Mutations in an antibody Fv against a DUF4160 domain-containing protein

The target is a DUF4160 domain-containing protein from Alphaproteobacteria: MPTVHRVGRFRFMIYANDHDPAHVHVFCDGREIIINLGETEATIRDIDPGVKRADVREAFRIAVEQREALLSAWRKIDAQRS

The starting Fv, numbered sequentially along its heavy (H:) and light (L:) chains: VH: QVQLVQSGAEVKKPGASVKVSCKAFGYDFALQLTHWVRQAPGQGLEWVGWILLLLNRKNYAQKFQGRVTMTRDTSISTAYMELSRLRSDDTAVYYCARVKGRPRNKDIWGQGTMVTVSS VL: DIQMTQSPSSVSASVGDRVTIACRASESISSELNWYQQRPGKAPQLLIYAASNLDSGVPSRFSGSGSGTDFTLTINSLQPEDFATYYCQQTFTERYTFGGGTKLEIK

Structure prediction before any mutation:
Amino acid sequence: MPTVHRVGRFRFMIYANDHDPAHVHVFCDGREIIINLGETEATIRDIDPGVKRADVREAFRIAVEQREALLSAWRKIDAQRS
Amino acid sequence: QVQLVQSGAEVKKPGASVKVSCKAFGYDFALQLTHWVRQAPGQGLEWVGWILLLLNRKNYAQKFQGRVTMTRDTSISTAYMELSRLRSDDTAVYYCARVKGRPRNKDIWGQGTMVTVSS
Amino acid sequence: DIQMTQSPSSVSASVGDRVTIACRASESISSELNWYQQRPGKAPQLLIYAASNLDSGVPSRFSGSGSGTDFTLTINSLQPEDFATYYCQQTFTERYTFGGGTKLEIK
Repeated sequence: MPTVHRVGRFRFMIYANDHDPAHVHVFCDGREIIINLGETEATIRDIDPGVKRADVREAFRIAVEQREALLSAWRKIDAQRS
Repeated sequence: QVQLVQSGAEVKKPGASVKVSCKAFGYDFALQLTHWVRQAPGQGLEWVGWILLLLNRKNYAQKFQGRVTMTRDTSISTAYMELSRLRSDDTAVYYCARVKGRPRNKDIWGQGTMVTVSS
Repeated sequence: DIQMTQSPSSVSASVGDRVTIACRASESISSELNWYQQRPGKAPQLLIYAASNLDSGVPSRFSGSGSGTDFTLTINSLQPEDFATYYCQQTFTERYTFGGGTKLEIK
């Protein structure tokens, strides 16, 4: 079951069956941006075709700002897989 | 329609630098990772790094840290890879590429740029 | 960085043969593995992404399998155009790595 964390127009999702490296799926307007949370800093993993530049910038800004909270959520879900 | 076109072959002396260009057509270059991969004659493929210019984010292979710099000119949809302090074992074909990970975009490779380092 | 080990380094085969190429990662990469074909003098071309998905236009005689650390590329009825070098590539980490390649030669 995915965990949904909503910030503005974005849905930040962590799927129950996702695997390392720790990452989030960010949805906006039916399109997906995948962001690796990293050990020290977040990075862009993948961007769907047609995602607007402004949406990439904002999604990434939020992911950087909330990286530790998203990592905490990832680890909680990862522990539940055992 | 979607393609990557690279600058021409270069011949350099040891200790010099080289700057290879990669111009994108048919997609928003700023929104996709541009990878650089090299291949020495008769050898395998070696990943050099990637750049995402929209966010000014880069990642380099460990062996190239300190010698490689990736930049971009957004106004002409062009990425650059500069390699400094050249050695003879940097002789290779250098490719730029858009690598398919999870997106529905095509995997696209430039034609390659031969860089020859000789005294 | 994650090391990718391919085997064999070369293989000789005849048209119509079944060929299997192995790729091993130094640590788990889940299913984040690509297979490339490179013909002499040409840029690499993607065959398979995410371990088992054929890229658009790739013949069905190619298949990929595996997850974790052990991966396989199979060509089920070798054709003349398949004589090339094959590379695996992990896309699991931010710093991609390629295997050393497997050269497929005509017998």

All structures and binding effects described here, however plausible, are computed and have not been measured.

Does the H:L31F variant, altered in CDR-H1, retain less predicted affinity than the starting design? Yes, it retains less. The leucine rests against target R53 and V56, whereas the phenylalanine variant cannot be placed reliably on the target. The ring may be too bulky here. The starting design remains the template, meaning the best design so far, on which the next mutation is made.

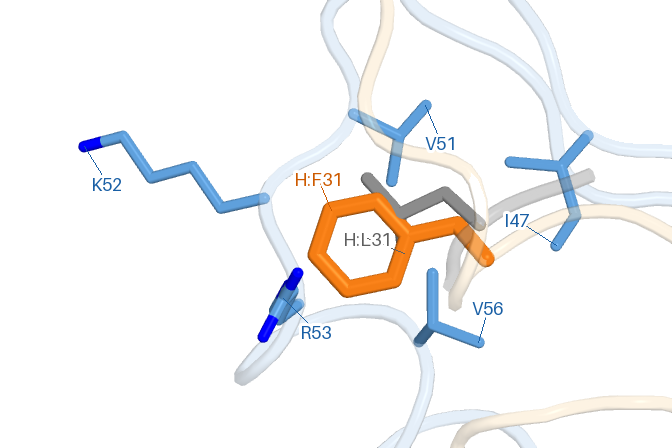
H:L31F is laid onto the earlier design's pose, with the old side chain gray, the new one orange, and target I47, V51, K52, R53 and V56 blue. Here and below, any dashes link polar atoms that lie close in one sampled model; some don't hold up in repeat predictions, and the text doesn't count them.

Weaker or stronger in prediction: the binder with H:N105W, in CDR-H3? Weaker. The asparagine lies against P49 in a target loop. With tryptophan no dependable binding arrangement emerges, so it is only an inference that the site cannot house a large ring. The template keeps its asparagine.

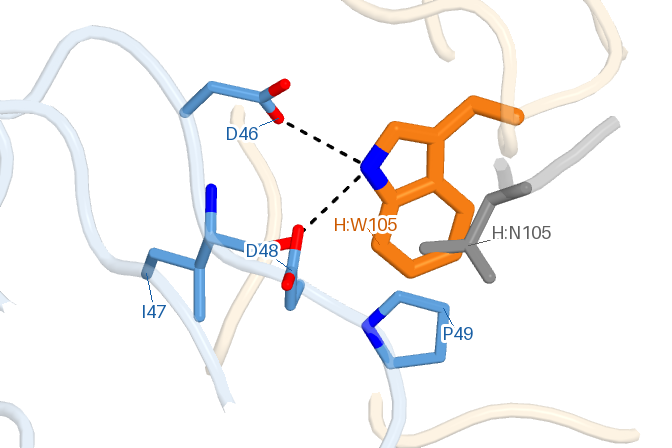
H:N105W is shown with target D46, I47, D48 and P49.

May I ask whether H:P103K, also in CDR-H3, is bad news for modelled binding? No, neither good nor bad. The proline has no lasting contact with the target, while the lysine forms a salt bridge with target E32 and touches I34. However, H:R102 now sits near target R45, and repulsion between these positive charges may offset the benefit. The mutation is not kept.

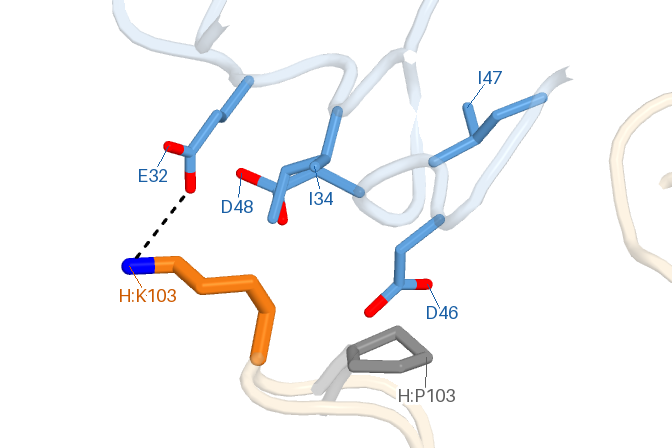
H:P103K is shown with target E32, I34 and D46.

Does H:R57Q, in CDR-H2, leave predicted binding unchanged? No, binding goes up by a large margin. The arginine pairs with target E41, hydrogen-bonds to the backbone of A42 and leans on F60. Glutamine keeps F60 but trades the other links for contact with target T43 and a hydrogen bond to the backbone of I44. A shorter, neutral amide probably fits this strand better.

Other contacts shift too. The L:F92 backbone gains a hydrogen bond to target R45, and H:R104 approaches the like charge of target R31. H:L55 parts from target R57, and the H:R102 backbone loses its bond to target D46. This variant becomes the template.

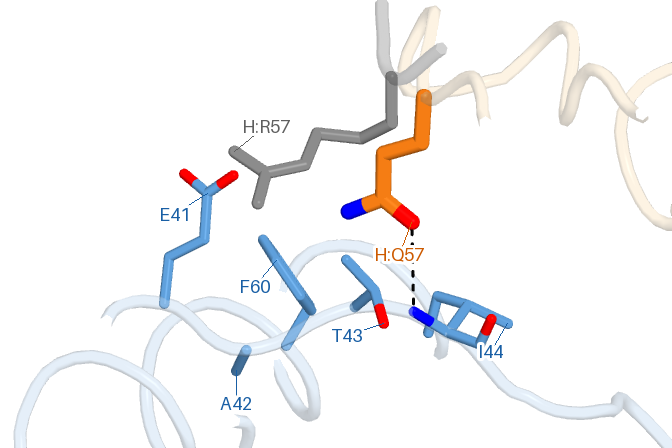
H:R57Q is shown with target E41, A42, T43, I44 and F60.

Would H:L33H, in CDR-H1, be a gain or a loss for computed binding? A gain. Leucine only grazes target I44 and R45, while histidine settles against both and hydrogen-bonds to the I44 backbone. A polar ring seems able to cover the strand and satisfy its backbone at once. Meanwhile H:R102 gains a salt bridge with target D46, L:E94 meets target T43, and H:R104 moves away from target R31, although H:Q32 and H:N105 lose hydrogen bonds. H:L33H joins H:R57Q in the template.

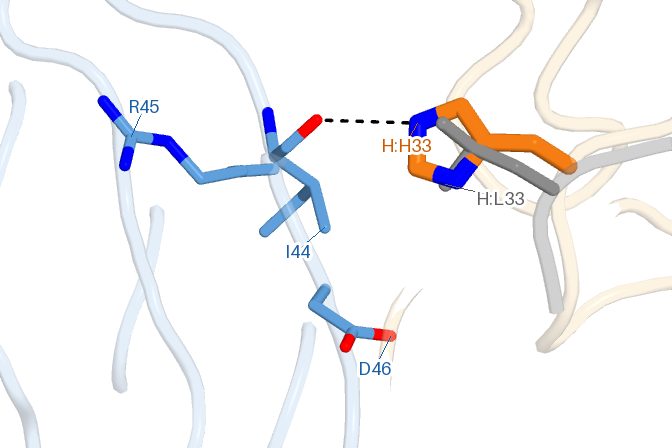
H:L33H is shown with target I44, R45 and D46.

Does the H:V99I variant, altered in CDR-H3, retain less predicted affinity than the template? No, it retains about the same. Neither side chain engages the target consistently, so the extra carbon presumably has nothing to add to the interface. Valine stays.

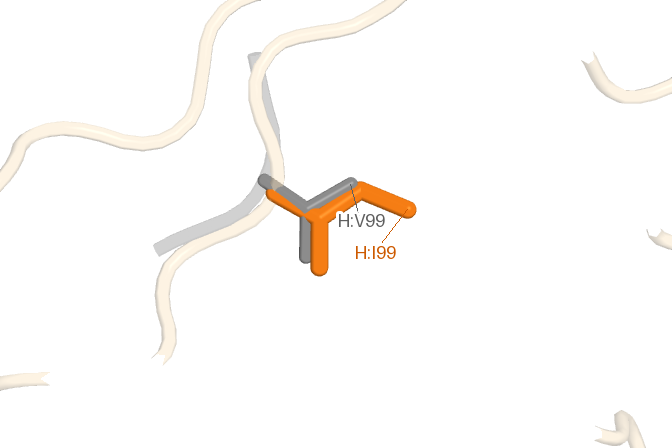
H:V99I is shown, with no target residue near enough to draw.

Weaker or stronger, as modelled: the binder with H:L54W, in CDR-H2? Much weaker. Leucine nestles against R53, V56 and R57 on a target helix, and the tryptophan variant finds no trustworthy placement. The likely reason is that a surface suited to leucine cannot accommodate the much larger indole. The template is unchanged.

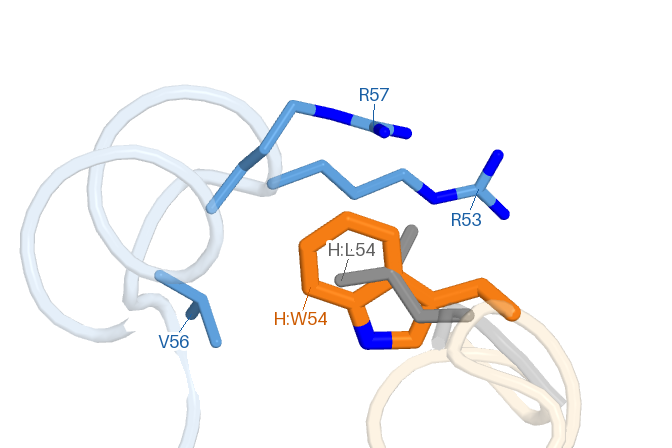
H:L54W is shown with target R53, V56 and R57.

If you don't mind my asking, is H:L31F bad news for predicted binding on the present template? Yes, very bad news. In this trial the ring can be placed: it keeps leucine's contacts with target R53 and V56 and also reaches I47 and K52. H:W50 gains contact with target T43 and H:N105 bonds to target D46, but H:L54 loses target R57. The ring may disturb the neighbouring fit along the helix, though the contacts alone do not explain so large a drop. Leucine stays.

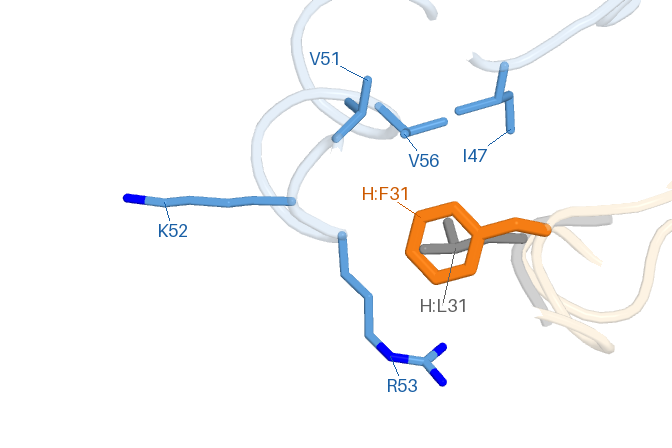
H:L31F is shown with target I47, V51, K52, R53 and V56.

Does H:R102H, in CDR-H3, leave expected binding unchanged? Yes, essentially unchanged. Arginine forms salt bridges with target E32, D46 and D48 and lies against I34 and D46. Histidine keeps only the packing with D46, while H:N105 gains a hydrogen bond to that same residue. The salt bridges may be worth little overall, since pairing charges means stripping water from them. The template keeps arginine.

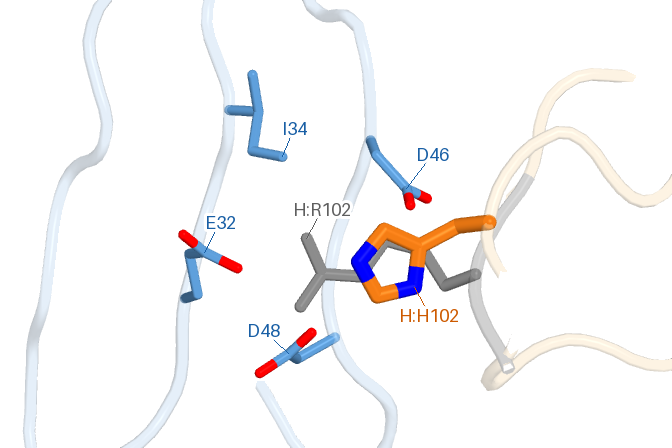
H:R102H is shown with target E32, I34, D46 and D48.

Would H:L31V be a gain or a loss for predicted binding? Neither one. Valine touches target R53 and V56 just as leucine does. Around it, H:D28 closes against target R53, and H:Q32 and H:L52 pick up target I47, while H:R102 loses its salt bridge with target D46. Set beside phenylalanine, this suggests that a modest aliphatic side chain is what suits the position. The template does not change.

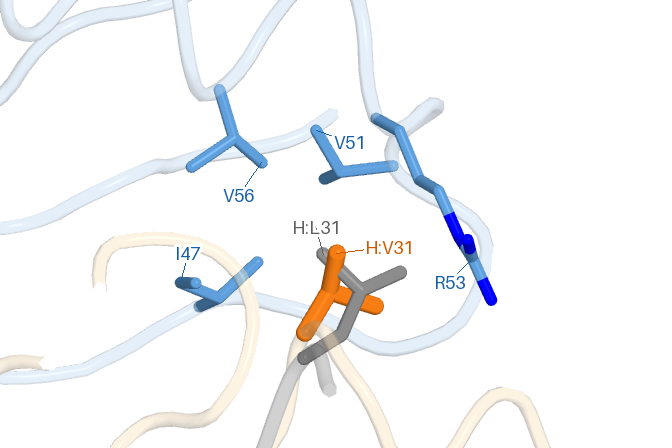
H:L31V is shown with target I47, V51, R53 and V56.

Does the L:E94D variant, altered in CDR-L3, retain less computed affinity than the template? No, it holds about the same. Glutamate both touches and hydrogen-bonds to target T43. The shorter aspartate gives up the packing but keeps the bond and adds another to target N36, apparently an even exchange. It is not carried forward.

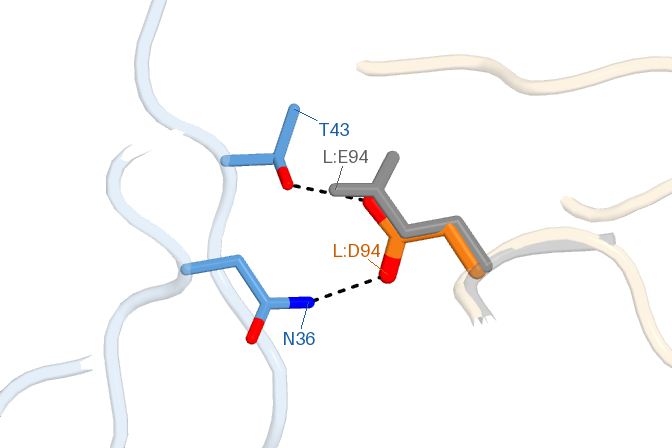
L:E94D is shown with target N36 and T43.

Weaker or stronger in prediction: the binder with H:L54E? Weaker. Glutamate stays against target R53 and R57, forms salt bridges with both and bonds to R57 through its backbone, but it loses leucine's contact with target V56. H:N105 gains contacts with target D46, I47 and P49, while H:R102 loses its salt bridge with D46. Together with the tryptophan trial, this suggests that the helix needs a nonpolar side chain of fitting size more than a complementary charge. Leucine stays.

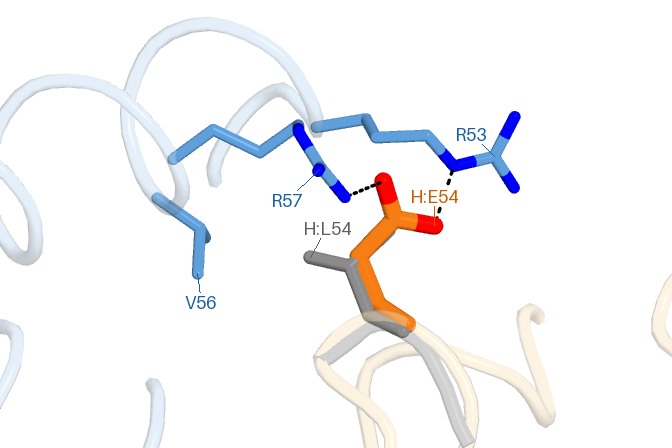
H:L54E is shown with target R53, V56 and R57.

May I ask whether H:H33I is bad news for modelled binding? Yes, it is bad news. Isoleucine still touches target R45 but loses both the packing against I44 and the hydrogen bond to its backbone. New bonds from H:Q32 to target I47 and from H:N105 to target D46 do not make up the difference. Leucine and isoleucine both fall short of histidine, which points to the value of its flat, hydrogen-bonding ring. The template keeps histidine.

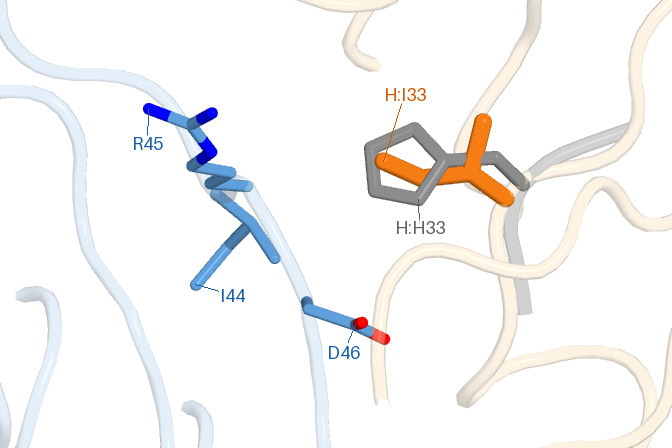
H:H33I is shown with target I44, R45 and D46.

Does H:G101L, in CDR-H3, leave predicted binding unchanged? No, binding goes up. Glycine hardly reaches target D46, whereas leucine lies against both R45 and D46, probably filling empty space beside the strand. Hydrogen bonds also form from H:Q32 and H:N105 to the backbone of target I47, and from H:N105 to target D46, so better seating of the nearby loops may contribute. H:G101L enters the template.

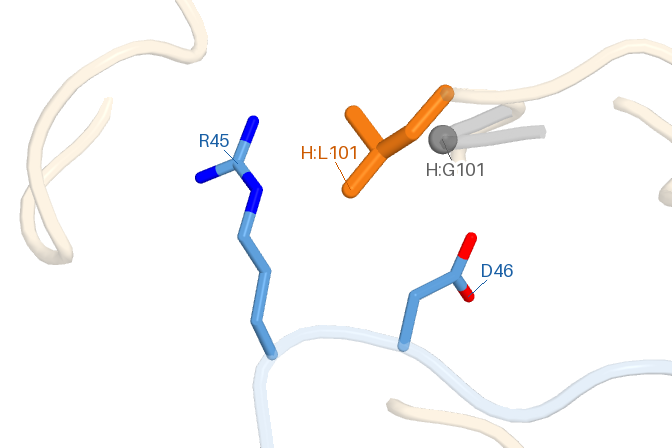
H:G101L is shown with target R45 and D46.

Would H:D107S, further along CDR-H3, be a gain or a loss for expected binding? Neither one. Aspartate and serine both lack a persistent contact with the target, and the negative charge appears to matter little. The mutation is set aside.

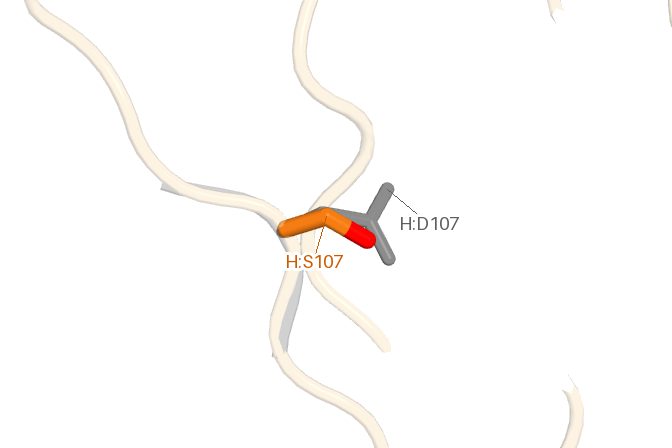
H:D107S is shown, with no target residue near enough to draw.

With H:L101 now close by in the loop, does the H:V99I variant retain less predicted affinity than the template? No, again it retains about the same. The position still makes no stable contact with the target, whichever residue occupies it, and valine stays.

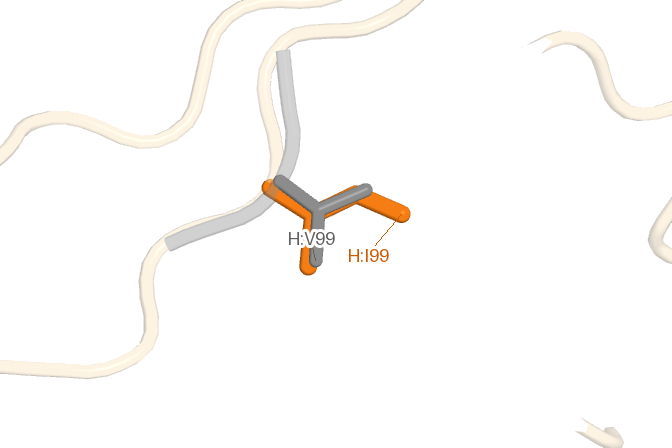
H:V99I is shown without target residues, as none lies close enough.

Weaker or stronger, as computed: the binder with H:Q32P, in CDR-H1? Neither. Glutamine hydrogen-bonds to the backbone of target I47. Proline makes no lasting contact, and H:L31 also slips off target V56. The contacts do not explain why these losses cost so little. The template keeps glutamine.

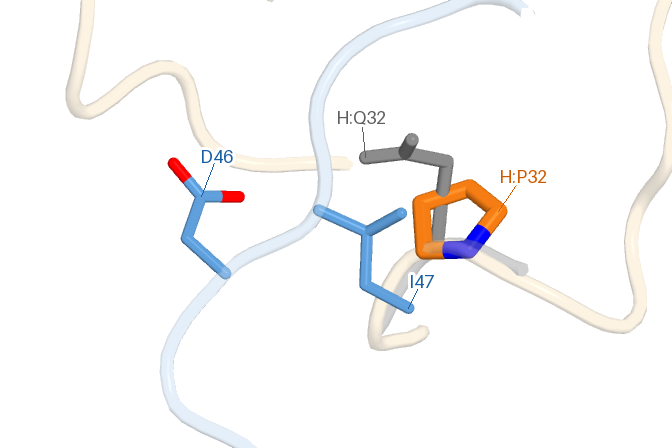
H:Q32P is shown with target D46 and I47.

The best design overall carries H:L33H, H:R57Q and H:G101L. It is predicted to bind far better than the starting design, and its interface is modelled with confidence.

Its sequence is: VH: QVQLVQSGAEVKKPGASVKVSCKAFGYDFALQHTHWVRQAPGQGLEWVGWILLLLNQKNYAQKFQGRVTMTRDTSISTAYMELSRLRSDDTAVYYCARVKLRPRNKDIWGQGTMVTVSS VL: DIQMTQSPSSVSASVGDRVTIACRASESISSELNWYQQRPGKAPQLLIYAASNLDSGVPSRFSGSGSGTDFTLTINSLQPEDFATYYCQQTFTERYTFGGGTKLEIK

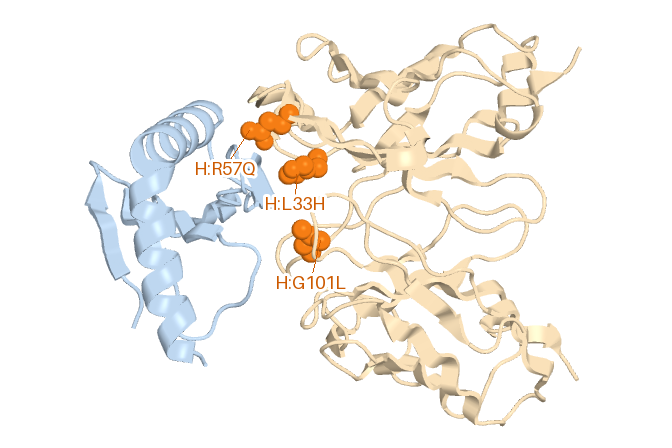
The whole final complex is shown with the target pale blue, the binder pale orange, and the side chains of H:L33H, H:R57Q and H:G101L as orange spheres.

The predictions favor a binder that fits closely along the target strand from T43 to I47. That calls for polar side chains able to hydrogen-bond to the backbone of target I44, as H:Q57 and H:H33 do, and for a nonpolar one, H:L101, against target R45 and D46. On the target helix bearing R53, V56 and R57, they favor aliphatic side chains of moderate size: leucine at H:54, and leucine or valine at H:31.

Around this core, the small polar H:N105 meets target D46, I47 and P49. H:L52 and H:L55 cover target I44, L:F92 lies against the target loop from H19 to P21, and H:D28 and L:E32 pair with target R53 and R45 respectively, though no trial tests these last five binder positions.

The predictions disfavor the bulky aromatics tried at H:31, H:54 and H:105, leucine or isoleucine at H:33, arginine at H:57 and glutamate at H:54. They give little reward for salt bridges as such, since adding one at H:103 or removing those at H:102 leaves expected binding about the same. What they favor most is a snug fit combined with hydrogen bonds to the target's backbone at I44.